The target is a 116-residue chain known as Group-specific protein, possibly one domain of something larger. Its binding site is a largely acidic surface, where a loop carrying several hydrophobic side chains lies beside a glutamate-rich helix.

Target sequence: MKEVTLVFKSGAKASFTAAQFKTIINGFGSIEKIEWDTKGLSKQLVHLNKHNIDAIFVEDIVEKESKEPDHPIEDVYGCEIKQDDKYFVFGQDIVLKENLTEYLIEQHNVECFKAV

Starting minibinder, 94 residues: SAERFRRMVAPRQQGSQMILNLWRRHGVSQADTDALQRGVDFYLRQLNQLLRELEATSDPGRAARIEEQLYEVLRQSMRLARAALEAYHAFRAQ

The predicted pose of the binder on its target:
Amino acid sequence: MKEVTLVFKSGAKASFTAAQFKTIINGFGSIEKIEWDTKGLSKQLVHLNKHNIDAIFVEDIVEKESKEPDHPIEDVYGCEIKQDDKYFVFGQDIVLKENLTEYLIEQHNVECFKAV
Amino acid sequence: SAERFRRMVAPRQQGSQMILNLWRRHGVSQADTDALQRGVDFYLRQLNQLLRELEATSDPGRAARIEEQLYEVLRQSMRLARAALEAYHAFRAQ
Repeated sequence: MKEVTLVFKSGAKASFTAAQFKTIINGFGSIEKIEWDTKGLSKQLVHLNKHNIDAIFVEDIVEKESKEPDHPIEDVYGCEIKQDDKYFVFGQDIVLKENLTEYLIEQHNVECFKAV
Repeated sequence: SAERFRRMVAPRQQGSQMILNLWRRHGVSQADTDALQRGVDFYLRQLNQLLRELEATSDPGRAARIEEQLYEVLRQSMRLARAALEAYHAFRAQ
């Protein structure tokens, strides 16, 4: 997916999402043709007067929609697990490294001492 | 669907209670603990209300909007839980 922003000679701006957006430039550096695909999207580009365009910005949209990460999303406390966090697995329990001591004390009755 | 979200919401009450129990047991101030309790209650209330609404609707458009809200509230509740545990660890390090 691509996010396209058009800046018109009037100073107006329009932004829309497209599956494809291509410009074809002739040998003199002018836009010869603009091709786009907005089919199936909620906002479709139906017509475009290329002679009124001053600038075109195109940004690739990385698909973020509902993709699950390759790691657990939360630990046993319900804490968010972020990219690069370290965690432990105890059966069905996922435990962030930072929460491991409390988990061991509370769930496995491990005693914790301070060397003095 | 609603069943999937129900499974995602169900364990959050227990996890939140585990955090609150840590704060109370180890002497985090009553004011801070009450504030955390209010935040936890707020998100659990929102999640349960949205889940009930999702179960009651037959309109696909409304269902999609409710599901998007559920994801956002779930994300916010996970961030609150992590912030609460980070604050607890900082408290214990003093």

The binder sets its first and third helices against the target's Ile73 to Glu80 loop and the helical stretch from Glu98 to Gln107. Each round mutates the best design so far, called the baseline. All structures and outcomes here are computed, and none has been checked by experiment.

Round 1. Y88R: good idea or bad idea for binding?

Result: Bad idea; predicted binding drops sharply. The binder's Tyr88, on helix 3, rests against target Glu102, and the arginine variant has no reliable placement. A positive charge looks attractive beside glutamate, but apparently cannot replace the broad aromatic ring.

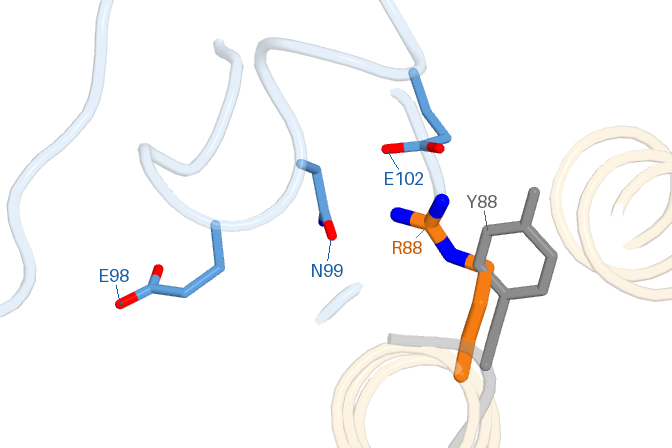
Y88R laid onto the earlier pose, with the old side chain gray, the new one orange, and target Glu98, Asn99 and Glu102 blue. Only one of the repeated predictions is pictured each time, with dashes for its possible hydrogen bonds; a bond that most other predictions lack is treated as absent in the text.

Round 2. Does L22H make this binder stickier to the target?

Result: No, it is predicted to be far less sticky. Leu22, on binder helix 1, lies against target Glu102 and Glu106; with histidine, the docking becomes uncertain. Glutamates have hydrocarbon stems, which leucine probably covers better than a polar ring can.

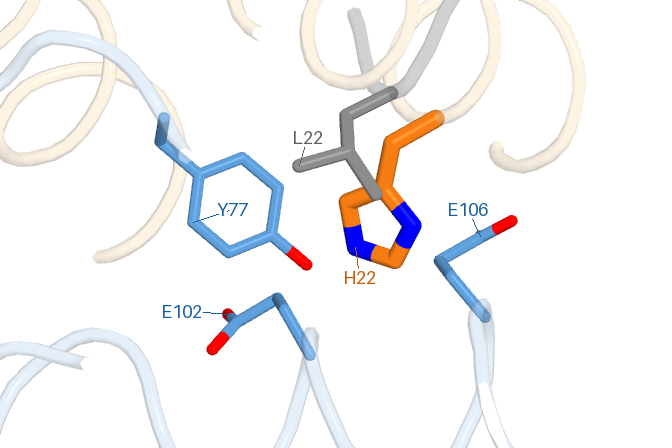
L22H beside target Tyr77, Glu102 and Glu106.

Round 3. Does R92K give better affinity than the baseline has?

Result: Yes, better predicted affinity, and R92K is carried forward. Arg92, near the end of binder helix 3, forms a salt bridge with target Glu102. Lysine finds no lasting partner, and binder His89 loses its packing against target Glu98. These contacts do not explain the gain.

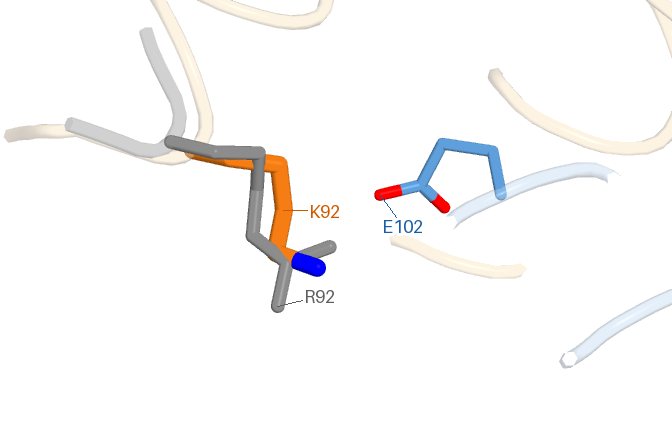
R92K beside target Glu102.

Round 4. How is binding affected by R12P with I19E?

Result: Very negatively, the prediction says. On binder helix 1, Arg12 pairs with target Glu74 and hydrogen-bonds to the Gly78 backbone, while Ile19 leans on target Tyr77. The variant finds no dependable fit. Proline could distort the helix, and glutamate could be repelled by the acidic site; either might be responsible.

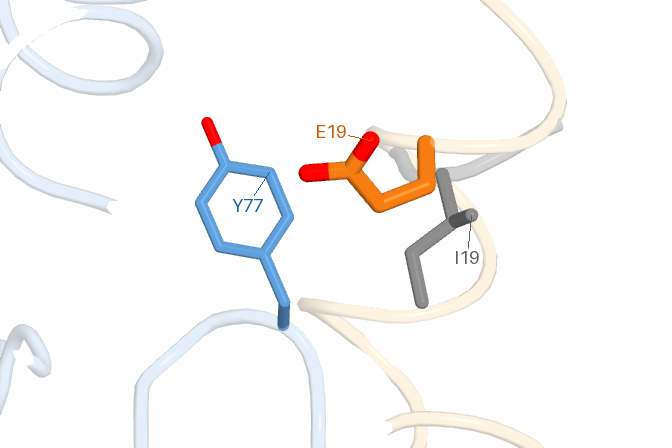
I19E laid onto the earlier pose, near target Tyr77.

Round 5. True or false: Y71E with R79A would favor binding over the baseline?

Result: False; the pair is predicted to disfavor binding. Both sit on binder helix 3. Position 71 has no stable target contact before or after, while alanine gives up Arg79's faint contact with target Glu80. Both mutations make the binder more negative, a plausible liability here.

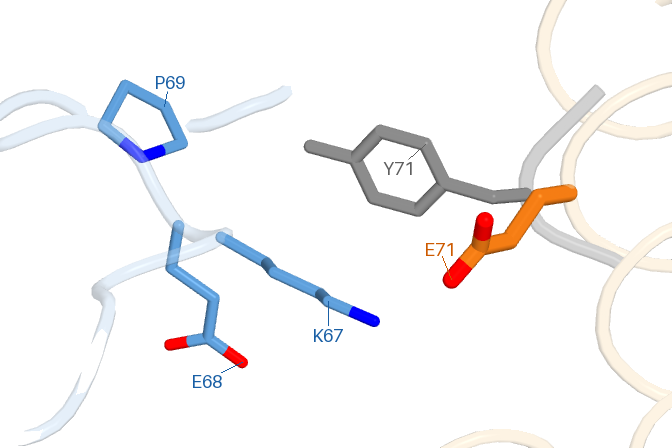
Y71E near target Lys67, Glu68 and Pro69.

Round 6. Could L74R give the target a stronger partner?

Result: No, an equivalent one by prediction, so the baseline stays. Leu74, on binder helix 3, has no regular partner, whereas the longer arginine reaches target Ile73. Elsewhere, binder Arg12 gains packing against target Gly78, binder Glu86 no longer crowds target Glu98, and binder Arg4 loses its salt bridge to target Glu68. These shifts may cancel.

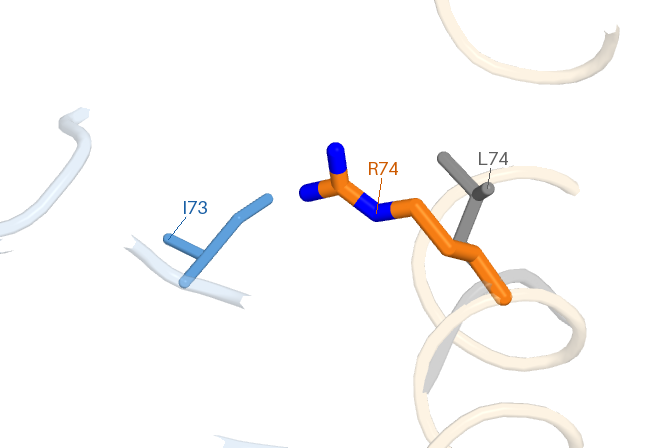
L74R beside target Ile73.

Round 7. Y71E alone: good idea or bad idea?

Result: Neither, really. Predicted binding holds steady, and the mutation is not kept. Neither side chain engages the target consistently. That points to R79A as the likely cost in round 5, suggesting that even a loosely placed positive charge near target Glu80 is useful.

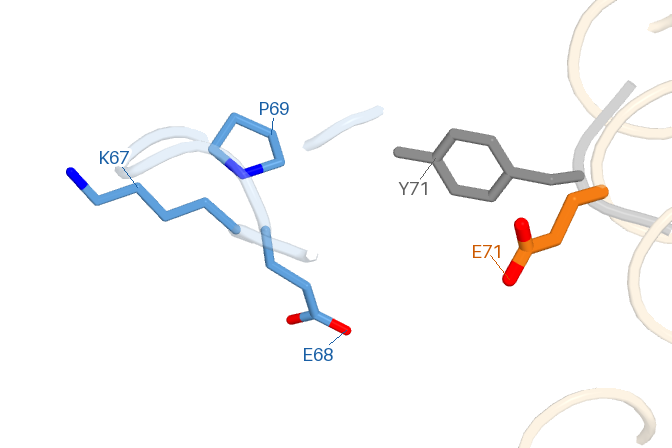
Y71E with target Lys67, Glu68 and Pro69.

Round 8. Does M8G make the binder stickier?

Result: No, far less sticky in the prediction. Met8, on binder helix 1, only grazes target Ile73 and Glu74, yet the glycine variant cannot be placed with confidence. Such light contact hardly explains the loss; glycine's flexibility may destabilize the helix.

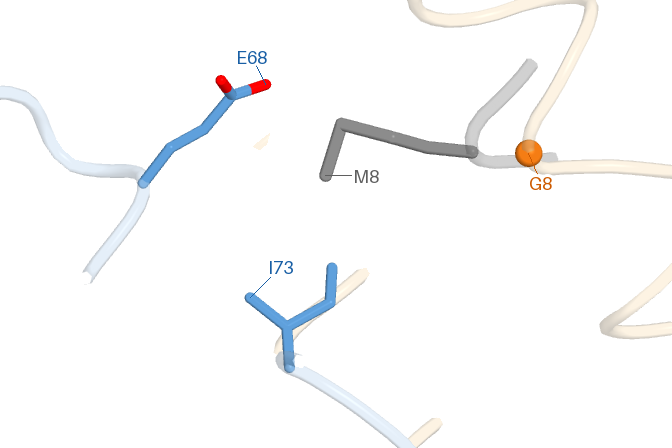
M8G laid onto the earlier pose, near target Glu68 and Ile73.

Round 9. Does L85M improve on the baseline's affinity?

Result: Yes, predicted affinity is better, and L85M joins R92K in the baseline. From binder helix 3, both leucine and methionine nestle against target Tyr77, Cys79 and Asn99. With the partners unchanged, the gain may come from shape: unbranched, flexible methionine can adapt more closely to the same patch.

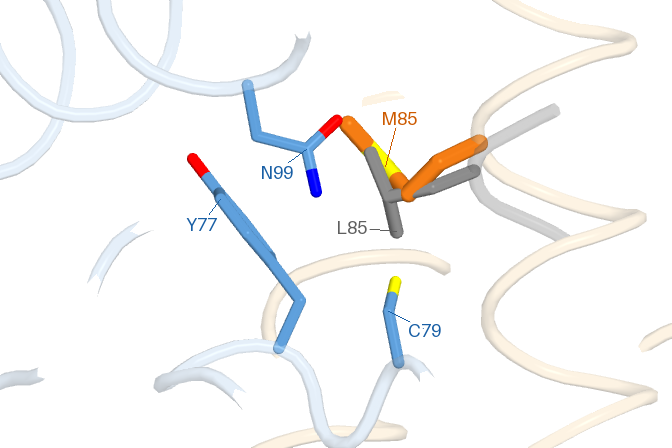
L85M among target Tyr77, Cys79 and Asn99.

Round 10. How is binding affected by R4Y?

Result: It isn't, really, as modelled, and Arg4 stays. This residue, early in binder helix 1, forms a salt bridge with target Glu68. Tyrosine instead hydrogen-bonds to that glutamate and lies against both it and target Lys64, apparently an even trade.

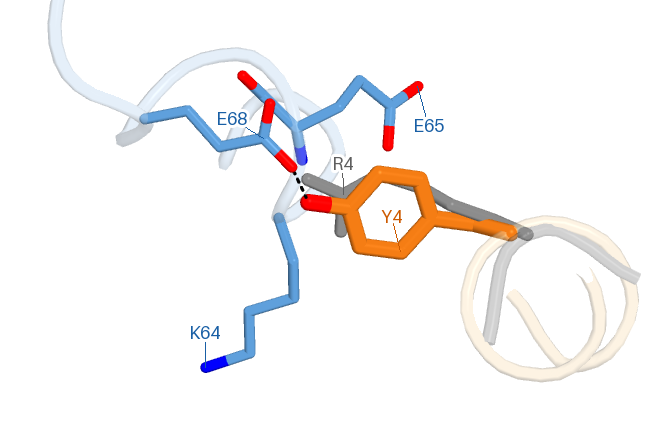
R4Y near target Lys64, Glu65 and Glu68, with the old binder laid onto the new pose.

Round 11. True or false: R12M with H89Q would favor binding?

Result: False; predicted binding suffers badly, with no trustworthy arrangement of the complex. Methionine cannot reproduce binder Arg12's polar bonds to target Glu74 and Gly78. On binder helix 3, glutamine may miss the hydrogen bonds His89 makes to target Asn99 and the Glu98 backbone. The two effects cannot be separated here.

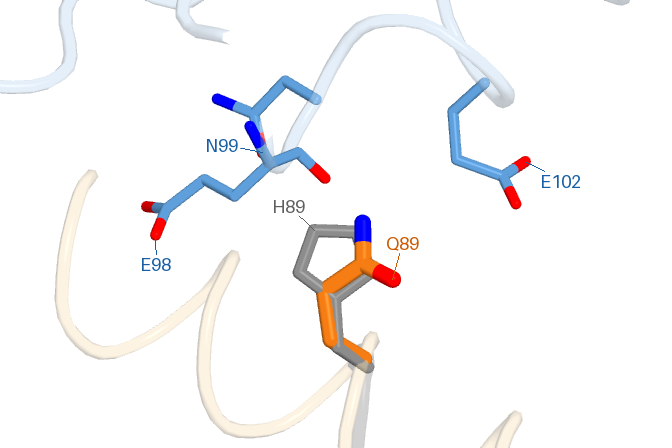
H89Q laid onto the earlier pose, near target Glu98, Asn99 and Glu102.

Round 12. Would E86H give the target a stronger partner?

Result: No, the computed partner is equivalent, and the baseline stands. Glu86, on binder helix 3, sits near the like charge of target Glu98. Histidine replaces that repulsion with a hydrogen bond, and binder Arg82 gains contact with target Leu96. The contacts look better, so they leave the tie unexplained.

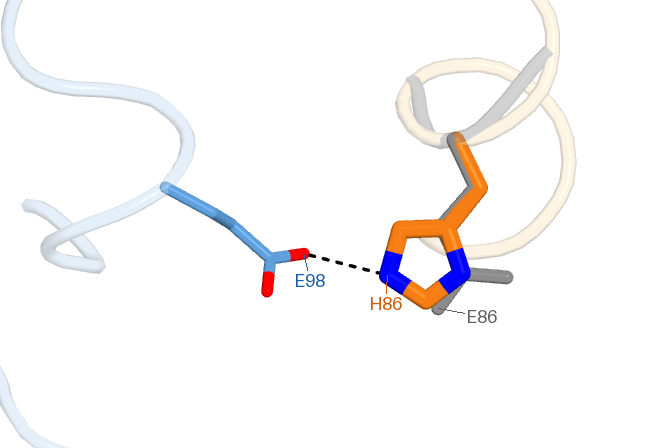
E86H beside target Glu98.

Round 13. G15Y: good idea or bad idea?

Result: Bad idea; predicted binding falls steeply. Gly15, on binder helix 1, just brushes target Val76 and Tyr77, and with tyrosine no convincing docking emerges. The helix probably passes too close to the target loop to leave room for a large ring.

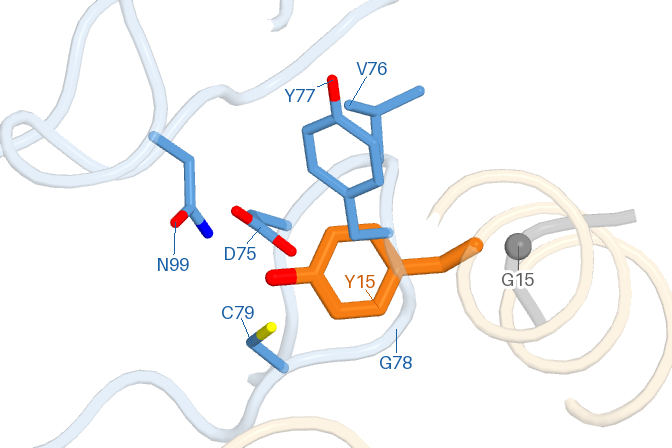
G15Y laid onto the earlier pose, near target Asp75 through Cys79 and Asn99.

Round 14. Does R82H make the binder stickier?

Result: No, it is modelled as less sticky. From binder helix 3, Arg82 covers target Cys79, hydrogen-bonds to the Glu80 backbone and forms salt bridges with Asp85 and Glu98, despite the target's nearby Lys82. Histidine, shorter and mostly neutral, only skims Cys79 and Glu98. Binder His89 gains a hydrogen bond to target Glu102, but binder Met78 loses its packing against target Ile73 and Glu74 and its backbone bond to Glu80. Arginine seems to hold this whole stretch in place.

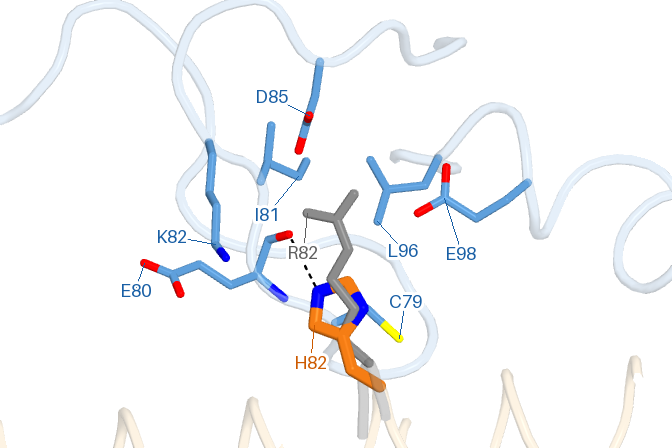
R82H among target residues including Cys79, Glu80, Asp85 and Glu98.

Round 15. Does R12L with E86D give better affinity than the baseline has?

Result: No, far poorer predicted affinity, and the binder's position becomes uncertain. Leucine cannot make binder Arg12's bonds to target Glu74 and Gly78, while aspartate retains the negative charge that sat near target Glu98. Position 12 is the likelier culprit, though neither mutation is tested alone.

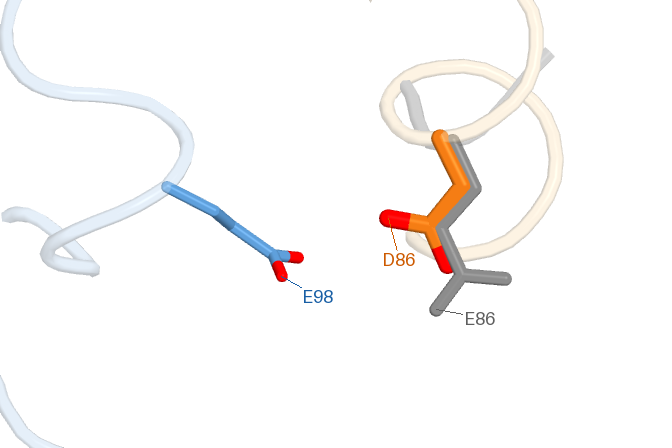
E86D laid onto the earlier pose, near target Glu98.

Round 16. How is binding affected by L74R with A81H?

Result: Positively, by prediction, and both enter the baseline. On binder helix 3, His81 keeps alanine's packing against target Gly78 and Cys79 and adds a hydrogen bond to the Tyr77 backbone. Binder Arg74 again reaches target Ile73, unlike leucine, and binder Arg4 again loses its bridge to target Glu68. Since L74R alone is neutral on an earlier baseline, histidine probably drives the gain, though the two may cooperate.

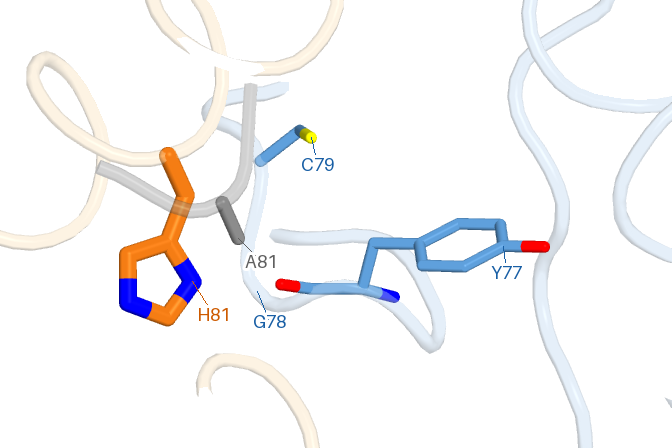
A81H beside target Tyr77, Gly78 and Cys79.

Round 17. True or false: R12Q would favor binding?

Result: False; predicted binding is about the same, and binder Arg12 stays. Glutamine swaps the salt bridge with target Glu74 for a hydrogen bond and preserves the bond to the target's Gly78 backbone. Binder His81 also gains a bond to that backbone, while binder Arg74 leaves target Ile73. Position 12 seems to need hydrogen bonding more than charge, which fits the losses in variants carrying proline, methionine or leucine there.

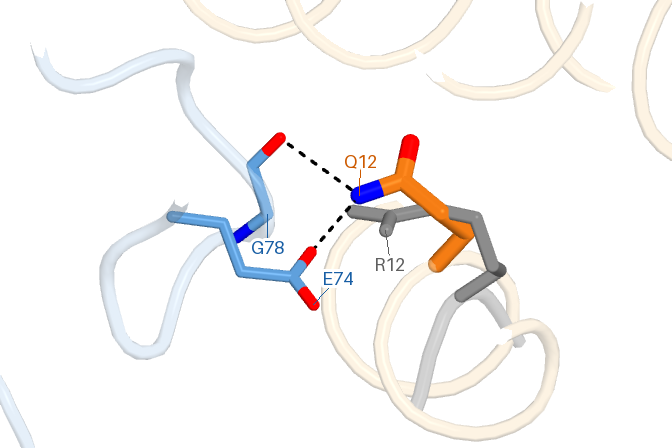
R12Q beside target Glu74 and Gly78.

Round 18. Could D59Y give the target a stronger partner?

Result: No, an equivalent one is predicted, and the baseline is unchanged. Asp59, in a binder loop, lies near target Asp37. Tyrosine removes that like-charge pairing but forms no lasting contact, suggesting the repulsion costs little.

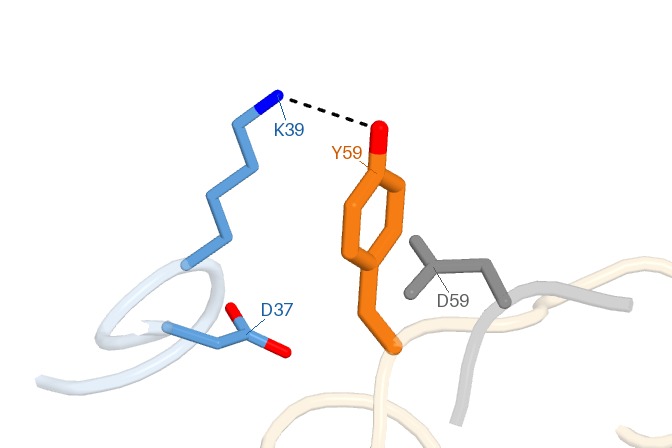
D59Y near target Asp37 and Lys39.

The best design overall comes from round 16. It carries L74R, A81H, L85M and R92K, has a confidently modelled interface, and is predicted to bind far better than the start.

Final sequence: SAERFRRMVAPRQQGSQMILNLWRRHGVSQADTDALQRGVDFYLRQLNQLLRELEATSDPGRAARIEEQLYEVRRQSMRLHRAAMEAYHAFKAQ

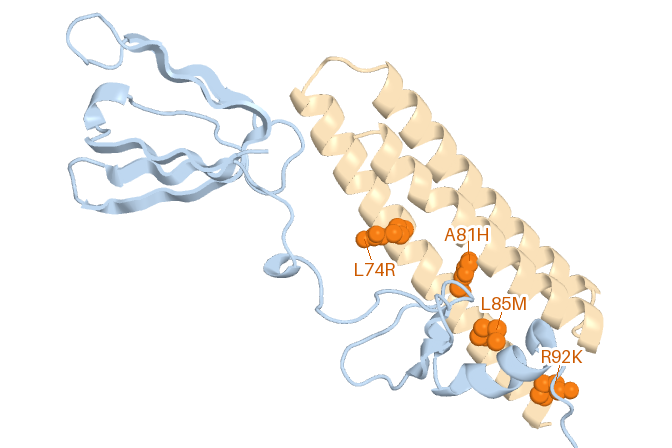
The final complex, with the target pale blue, the binder pale orange and side chains that differ from the start as orange spheres.

The predictions favor a binder whose helix 3 fits closely along the target's loop. Met78 supplies packing and a backbone hydrogen bond, His81 bonds to the target's Tyr77 backbone, and flexible Met85 covers target Tyr77, Cys79 and Asn99. Long, positive side chains suit position 82 and probably 79, where they meet the target's acids. Farther along, the binder does better with tyrosine than arginine at 88, and with lysine than arginine at 92, while its His89 hydrogen-bonds to the target's helical stretch.

On binder helix 1, the predictions favor a long hydrogen-bond donor at 12, either arginine or glutamine, and hydrophobic leucine at 22, with Met18 and Ile19 covering target Tyr77. They argue against bulk at binder position 15, glycine at 8 and, less certainly, nonpolar residues at 12. The changes tried alone at binder positions 4, 59, 71 and 86 make little difference. Acidic as this target is, avoid trading a well-fitted side chain for positive charge alone.